An aspartate on one helix of this target, a PqqD family protein from Oscillospiraceae, sits with its negative charge in the midst of hydrophobic side chains. We followed a nanobody directed at that site through a series of mutants. Every structure and every effect on binding described here came from computation, and none was measured.

The target sequence: MKIKDGFLVKKIVDDYLVVPTGDNIVDFAVAVSLNESGAFLWEQLKSDRTKEDLVRALMAEYEAVDNATAEKDVVEFISLLKSHGFLSE

The starting nanobody: QVQLQESGGGLVQAGGSLRLSCTYSGQTYSIQAMGWFRQAPGKERETVATIRWNSGRTQYADAVKGRFTISRDNAKDTVYLEMNSLKPEDTAVYYCASKTGFINGGPYDNWGQGTQVTVSS

Predicted complex (target, then binder):
């Protein structure tokens, strides 16, 4: 899975704003922002990644993360990205 | 999930001071903000103070500005509410809550059990 072309992420003070570009400007009516860890996972998804890749990345970046919790949080994030139409395939 | 536990409530005279503590545990990478909320009998729950997790930026309800201070001590995994110049109208159950997730927004989704604050006149 991978982020669609036509989105930029811009850091604004406390948040990471997802900015649609090109053809996506028409399709996206609601601004979405990410926290720092959400922006980290988004950066991983600029390349094709599996759920397991994202879990490993999250656990390597943050201390004291158990695998079951990381997997649940990653699955939820993927579900939200899909519902917003951010994922290719 | 983040687990939250409040402490420090009690009975205090008007004009007095009290410090509430909220100890947090669990996966903190997903915390966006924490805050203190209160509910008096027969009233809706209201925001008292919030703190943004990464920047530490705070916000306060108008009714408590200049009297209450929210702060965070990462070494103790605790968020505090320092309450000064307390008034009888501050009497309520006080709740600690966190807002979590990788996408910002949505409601506060993790709540403590609450601690009673009673301000006598």
């Amino acid at each position: 899975m991978k982020i669609k072309d036509g989105f930029l992420v811009k850091k604004i003070v406390d948040d990471y704003l997802v900015v649609p570009t090109g053809d996506n400007i028409v399709d996206f009516a609601v601004a979405v922002s990410l926290n720092e860890s959400g922006a980290f996972l988004w950066e991983q998804l600029k390349s094709d990644r599996t759920k397991e890749d994202l879990v490993r990345a999250l656990m390597a970046e943050y201390e004291a993360v158990d695998n079951a919790t990381a997997e649940k949080d990653v699955v939820e994030f993927i579900s939200l990205l899909k519902s917003h139409g951010f994922l290719s395939e | 999930q983040v687990q939250l536990q409040e402490s420090g409530g009690g009975l205090v005279q008007a004009g007095g001071s009290l410090r509430l503590s909220c100890t947090y545990s669990g996966q903190t990478y997903s915390i966006q903000a924490m805050g203190w909320f209160r509910q008096a009998p027969g009233k809706e729950r209201e925001t008292v103070a919030t703190i943004r997790w990464n920047s530490g930026r705070t916000q306060y309800a108008d009714a408590v500005k200049g009297r209450f201070t929210i702060s965070r001590d990462n070494a103790k995994d605790t968020v505090y509410l320092e309450m000064n110049s307390l008034k009888p109208e501050d009497t309520a159950v006080y709740y600690c809550a966190s807002k979590t997730g990788f996408i910002n927004g949505g409601p506060y989704d993790n709540w403590g059990q609450g601690t009673q604050v009673t301000v006598s006149s």

Residues are numbered sequentially along each chain, not by an antibody scheme. The aspartate is the target's D73. At the start, the nanobody's Y29, in CDR1, hydrogen bonded to it, while F102, in CDR3, lay against both D73 and the target's L41, L58 and F77. CDR3 also ran along the target loop from V32 to N35, and CDR2 faced the target's acidic D14 and D15.

## Mutant 1: positions 29, 102 and 103

Y29R, F102N and I103G together were predicted to impair binding severely, and no reliable complex emerged. Y29 had rested against the target's L58, Y62 and V65, and I103 against its V32, F77 and L80. With F102 also replaced, much of the hydrophobic surface was gone, a plausible cause, though no single change could be blamed. The starting design remained the running best.

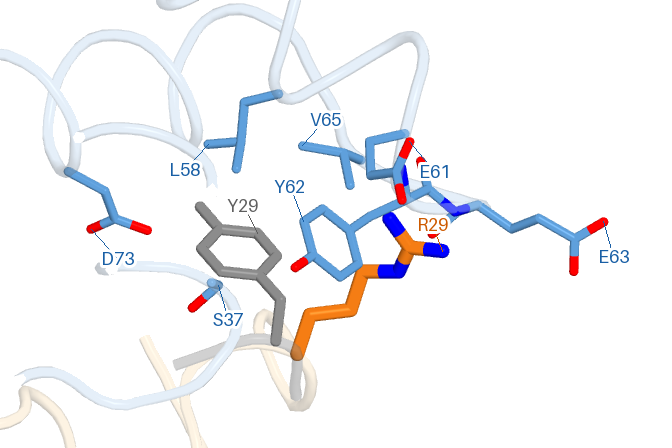
Y29R laid onto the earlier pose near target L58, Y62 and D73, with the old side chain gray, the new one orange and target residues blue. Each close-up shows one of several predicted models, with close polar atoms joined by dashes; the text goes by what most predictions agree on, which may be fewer bonds.

## Mutant 2: position 30

S30K, in CDR1, was predicted to improve binding. The serine had only grazed the target's N35 and S37, whereas the longer, positive lysine formed salt bridges with its D73 and E76, which probably explained the gain. Nearby, the nanobody's F102 picked up target E76 and L80, while I103 let go of target F77. This became the running best, and K30 was carried forward.

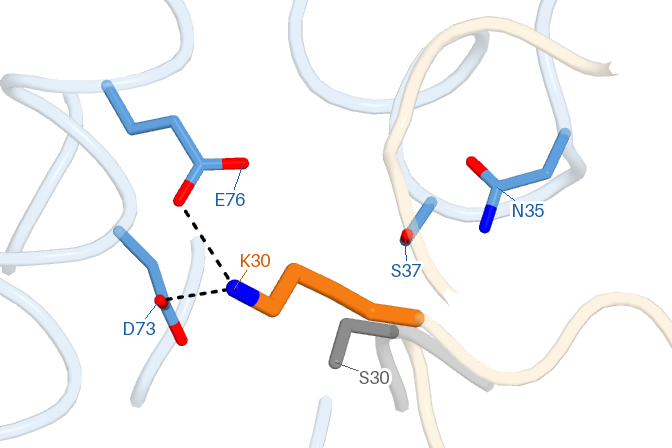
S30K with target N35, S37, D73 and E76.

## Mutant 3: positions 29, 101 and 102

The combination of Y29H, G101D and F102W was predicted to impair binding greatly. The backbone of G101 had hydrogen bonded to the target's N35, and aspartate added bulk and negative charge near an already acidic surface. Both aromatic residues changed too, and without a dependable model we could not separate these effects.

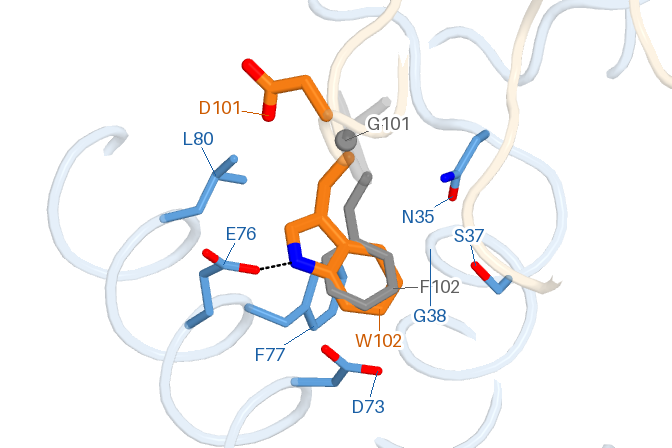
F102W and G101D near target N35, D73 and F77.

## Mutant 4: positions 29, 55 and 102

With Y29F, S55G and F102I, the prediction was again a large impairment of binding, and the nanobody could not be placed with confidence. The changes removed the Y29 hydroxyl that bonded to target D73, the S55 hydroxyl that bonded to target D14, and the ring at 102. Any of those losses may have mattered.

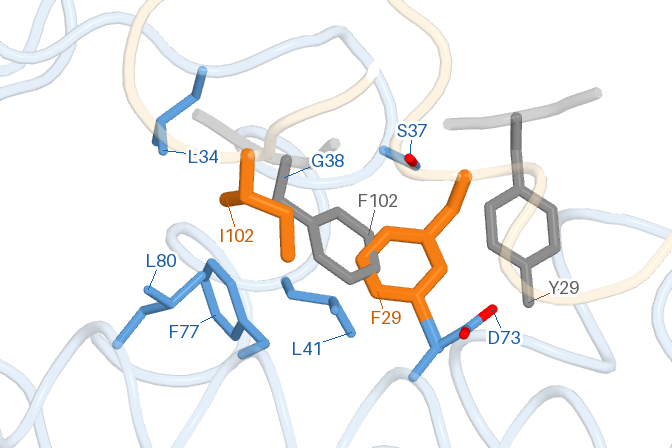
F102I and Y29F near target L41, D73 and F77.

## Mutant 5: positions 55, 101 and 102

S55L, G101N and F102Y were predicted to impair binding sharply, leaving the pose uncertain. Leucine could not replace the serine's side-chain hydrogen bond to target D14. Asparagine may have crowded the approach to target N35, and tyrosine brought a hydroxyl to a largely hydrophobic pocket.

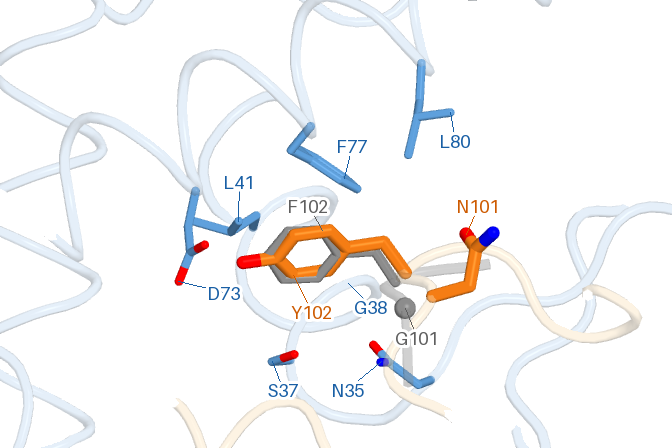
F102Y and G101N near target N35, L41 and F77.

## Mutant 6: position 27

Q27M, in CDR1, was predicted to impair binding. In the running best, the glutamine hydrogen bonded to the backbone of target A64 and leaned against V65. Methionine touched the target's V65 and T69 but lacked that bond, and F102 lost contact with target L80. A nonpolar side chain seemed a poor fit at this edge of the site, and we kept the glutamine.

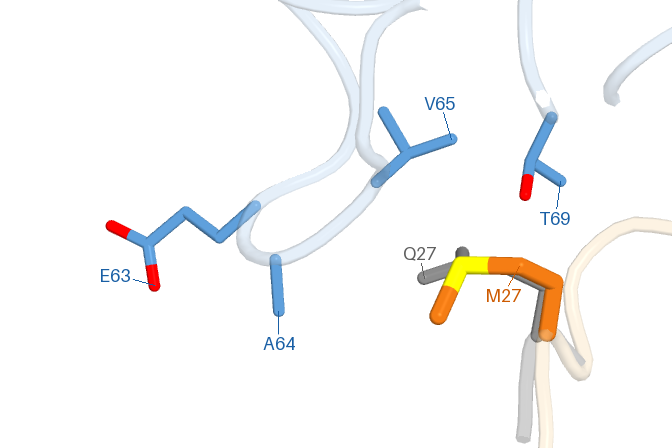
Q27M with target A64, V65 and T69.

## Mutant 7: position 27

Q27S was predicted to leave binding essentially unchanged. Serine merely brushed the target's A64, V65 and T69, so it too gave up the hydrogen bond to A64. That bond therefore looked dispensable, and its loss alone could not explain the methionine result. The running best stayed as it was.

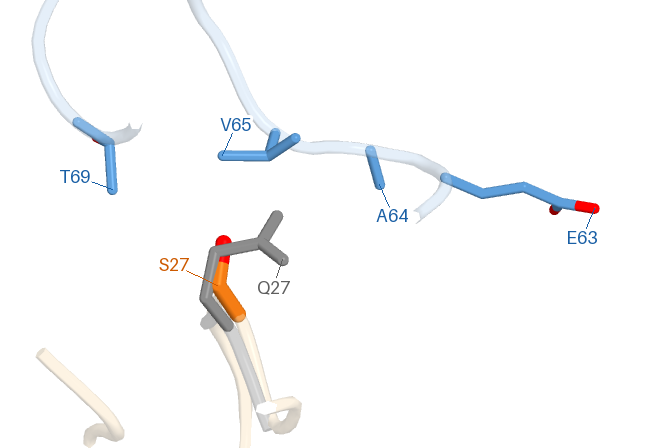
Q27S with target A64, V65 and T69.

## Mutant 8: positions 29, 101 and 103

For Y29V, G101D and I103G, we saw a severe predicted impairment of binding, with no trustworthy complex. F102 was retained, so it was evidently not sufficient by itself. Valine lacked the tyrosine's reach and its hydroxyl, glycine removed the side chain that had covered target V32 and L80, and aspartate again brought negative charge.

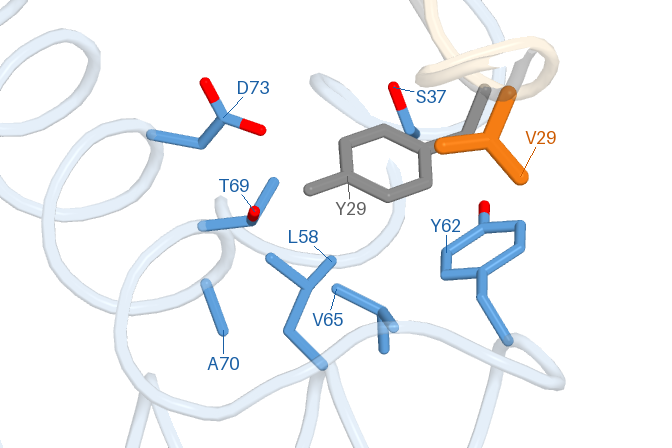
Y29V laid onto the earlier pose near target L58, Y62, V65 and D73.

## Mutant 9: position 99

K99R, in CDR3, made no appreciable difference to predicted binding. Neither lysine nor arginine held a lasting contact with the target, so exchanging one positive side chain for another had little to act on. The change was not carried forward.

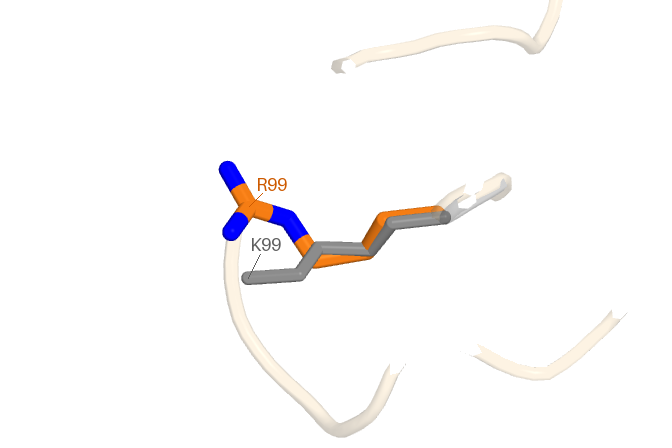
K99R, with no target residue close enough to be drawn.

## Mutant 10: positions 54, 101 and 104

N54Q, G101Y and N104L were predicted to impair binding heavily, and no convincing pose was found. N54 had made only glancing contact, but N104 had hydrogen bonded to the target's D15 and S33 and to the backbone of L34. A leucine side chain cannot make such bonds. That loss, or the bulk of tyrosine at 101, may have unsettled CDR3.

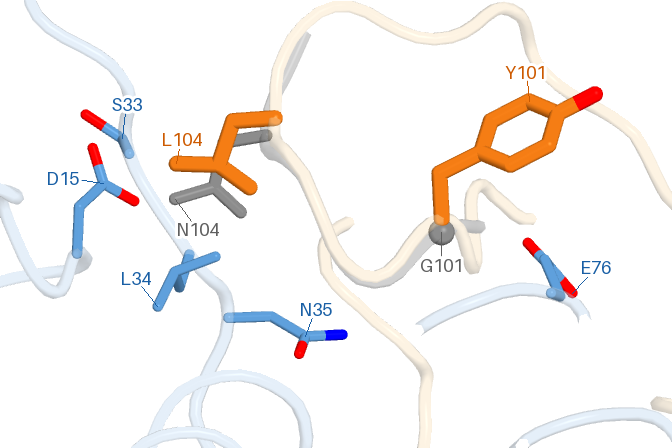
N104L and G101Y near target D15, S33, L34 and N35.

## Mutant 11: position 102

On its own, F102L was predicted to impair binding greatly. Leucine kept the backbone hydrogen bond with target N35 and still touched S37 and F77, but it lost the target's G38, L41, D73, E76 and L80. Although I103 gained target L34 and F77, Q27 lost its contacts and K30 lost its salt bridge to target E76. Here one change was isolated, and it suggested that the pocket needed a large, flat ring rather than just a hydrophobic side chain. F102 stayed.

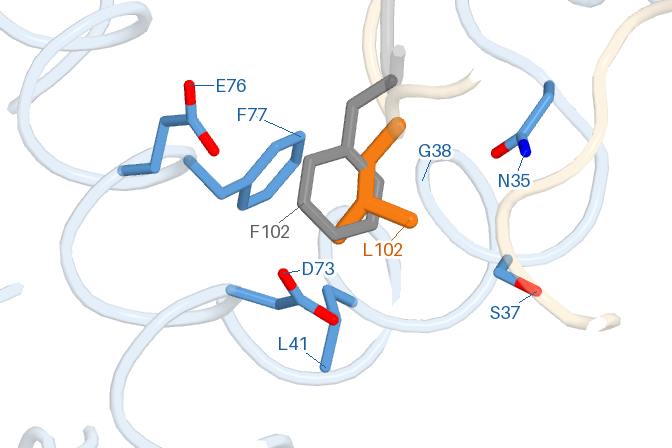
F102L with target S37, G38, L41, D73 and F77.

## Mutant 12: positions 29, 30 and 52

A large impairment of binding was predicted for Y29F, K30R and R52L, with the complex left unresolved. R52, in CDR2, had formed salt bridges with target D14 and D15, which leucine could not do. Position 30 stayed positive, but position 29 again lost its hydroxyl, so polar contacts at both ends of the site were probably disturbed.

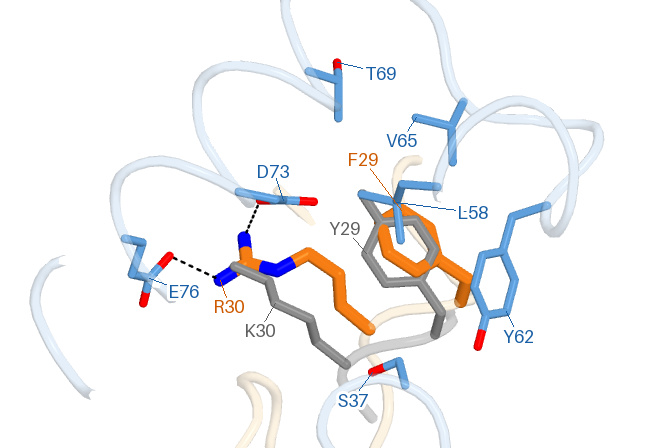
Y29F and K30R near target Y62, D73 and E76.

## Mutant 13: positions 27, 55 and 102

Q27R, S55H and F102W were predicted to impair binding, though less drastically. R27 formed a salt bridge with target D73, while H55 traded the hydrogen bonds to target D14 for one to the backbone of V13. W102 occupied the pocket, reaching target L58 and bonding to the backbone of D73, but no longer touching L80. Y29 also lost its packing against target S37.

Tryptophan could therefore be accommodated, but the new contacts brought no net gain, and they did not reveal which change was costly. None was kept.

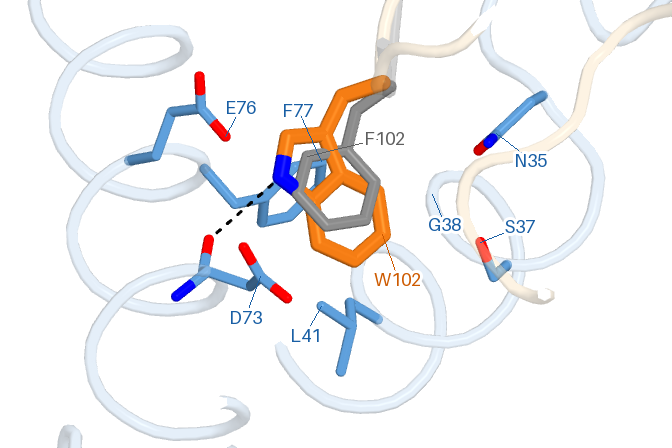
F102W with target G38, L41, D73 and F77.

## Mutant 14: positions 27, 54 and 57

Together, Q27S, N54P and R57S were predicted to improve binding. S27 now hydrogen bonded to target D73. In CDR2, proline settled against the target's D14 and E36, which asparagine had only skimmed, and it may have stiffened the loop. R57 had a salt bridge to target D14 at the start but was hardly engaged in the running best, and S57 made no stable contact. F102 lost its contact with target E76.

Since Q27S alone had been neutral, the gain probably involved CDR2 or the combination, but no one change could be credited. All three were carried forward in the new running best.

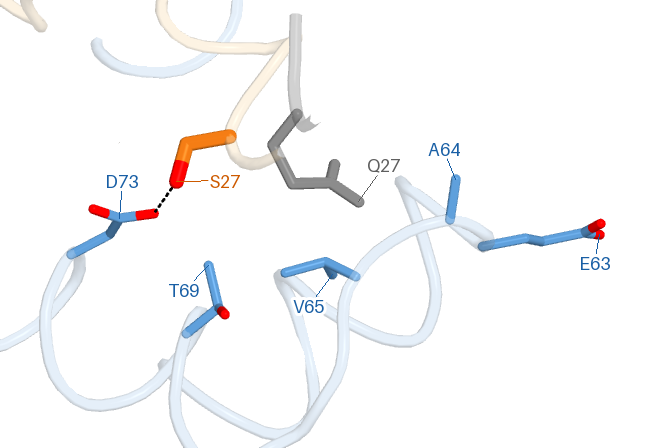
Q27S with target A64, V65, T69 and D73.

## Mutant 15: positions 29, 30 and 54

Y29F, K30S and P54S were predicted to impair binding profoundly, and the pose became unreliable. Target D73 was denied both the tyrosine hydroxyl and the lysine's charge, and the proline that lay against target D14 and E36 was gone. Serine at 30 had been compatible with a pose in the starting design, so that reversion alone seemed an unlikely explanation.

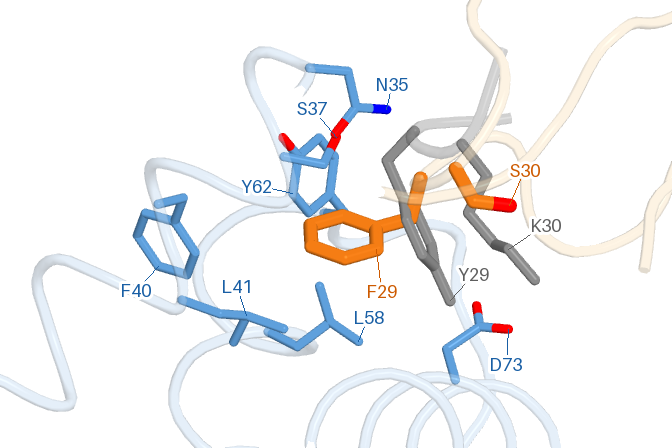
Y29F and K30S near target L58, Y62 and D73.

## Mutant 16: positions 29, 30 and 101

Predicted binding was badly impaired by Y29K, K30R and G101S, which gave no credible complex. Lysine at 29 might in principle have paired with target D73, but it offered no ring to the target's L58, Y62 and V65. The arginine and the added side chain at 101 may also have contributed.

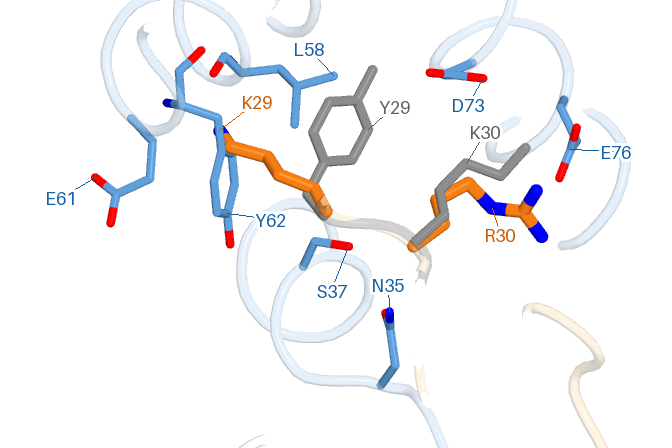
Y29K and K30R laid onto the earlier pose near target L58, Y62, D73 and E76.

## Mutant 17: positions 29, 31 and 102

Y29N, I31V and F102R were predicted to impair binding drastically, with no well-defined pose. I31 had scarcely reached the target's N35, so the likelier cause was the loss of both aromatic rings. Arginine at 102 would also have put a charge among the target's L41, F77 and L80.

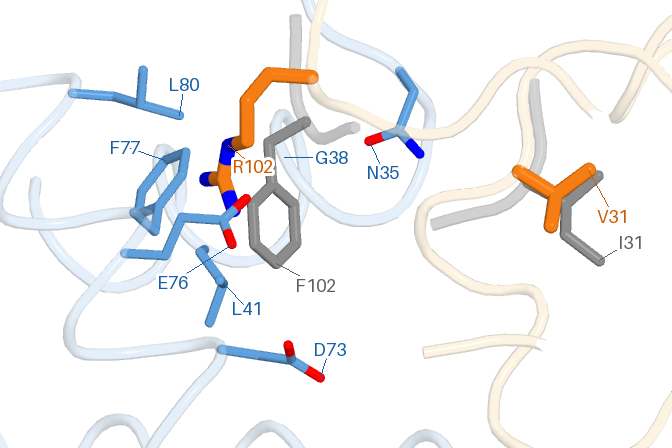
F102R and I31V laid onto the earlier pose near target N35, L41, F77 and L80.

## What the target wanted

The overall best was mutant 14, carrying Q27S, S30K, N54P and R57S. It was predicted to bind far better than the starting design, with a confidently modelled interface.

Its sequence: QVQLQESGGGLVQAGGSLRLSCTYSGSTYKIQAMGWFRQAPGKERETVATIRWPSGSTQYADAVKGRFTISRDNAKDTVYLEMNSLKPEDTAVYYCASKTGFINGGPYDNWGQGTQVTVSS

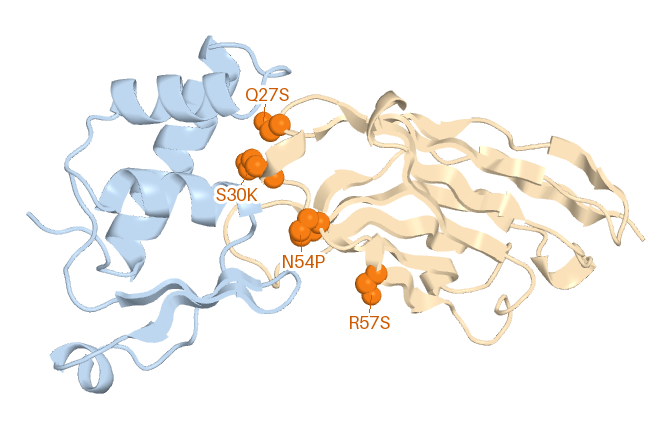
The final complex, with the target pale blue, the nanobody pale orange and the side chains that differ from the start as orange spheres.

The predictions favored two aromatic anchors: phenylalanine at 102, in the pocket lined by target G38, L41, F77 and L80, and tyrosine at 29, against target L58, Y62 and V65 with its hydroxyl on D73. Beside them, they favored lysine at 30 to pair with target D73 and E76, and accepted a small polar residue at 27.

Along the target loop from V32 to N35, the best design kept glycine at 101, hydrophobic isoleucine at 103 and hydrogen-bonding asparagine at 104. Facing target D14 and D15, it used positive R52, compact P54 and the hydroxyl of S55. The evidence for these positions, and for Y29, came only from combined changes, so it was less direct than for K30 and F102.

The predictions argued most clearly against leucine at 102 and methionine at 27. More tentatively, they warned against replacing Y29, even with phenylalanine, adding a side chain at 101, or stripping the polar groups from 52, 55 and 104.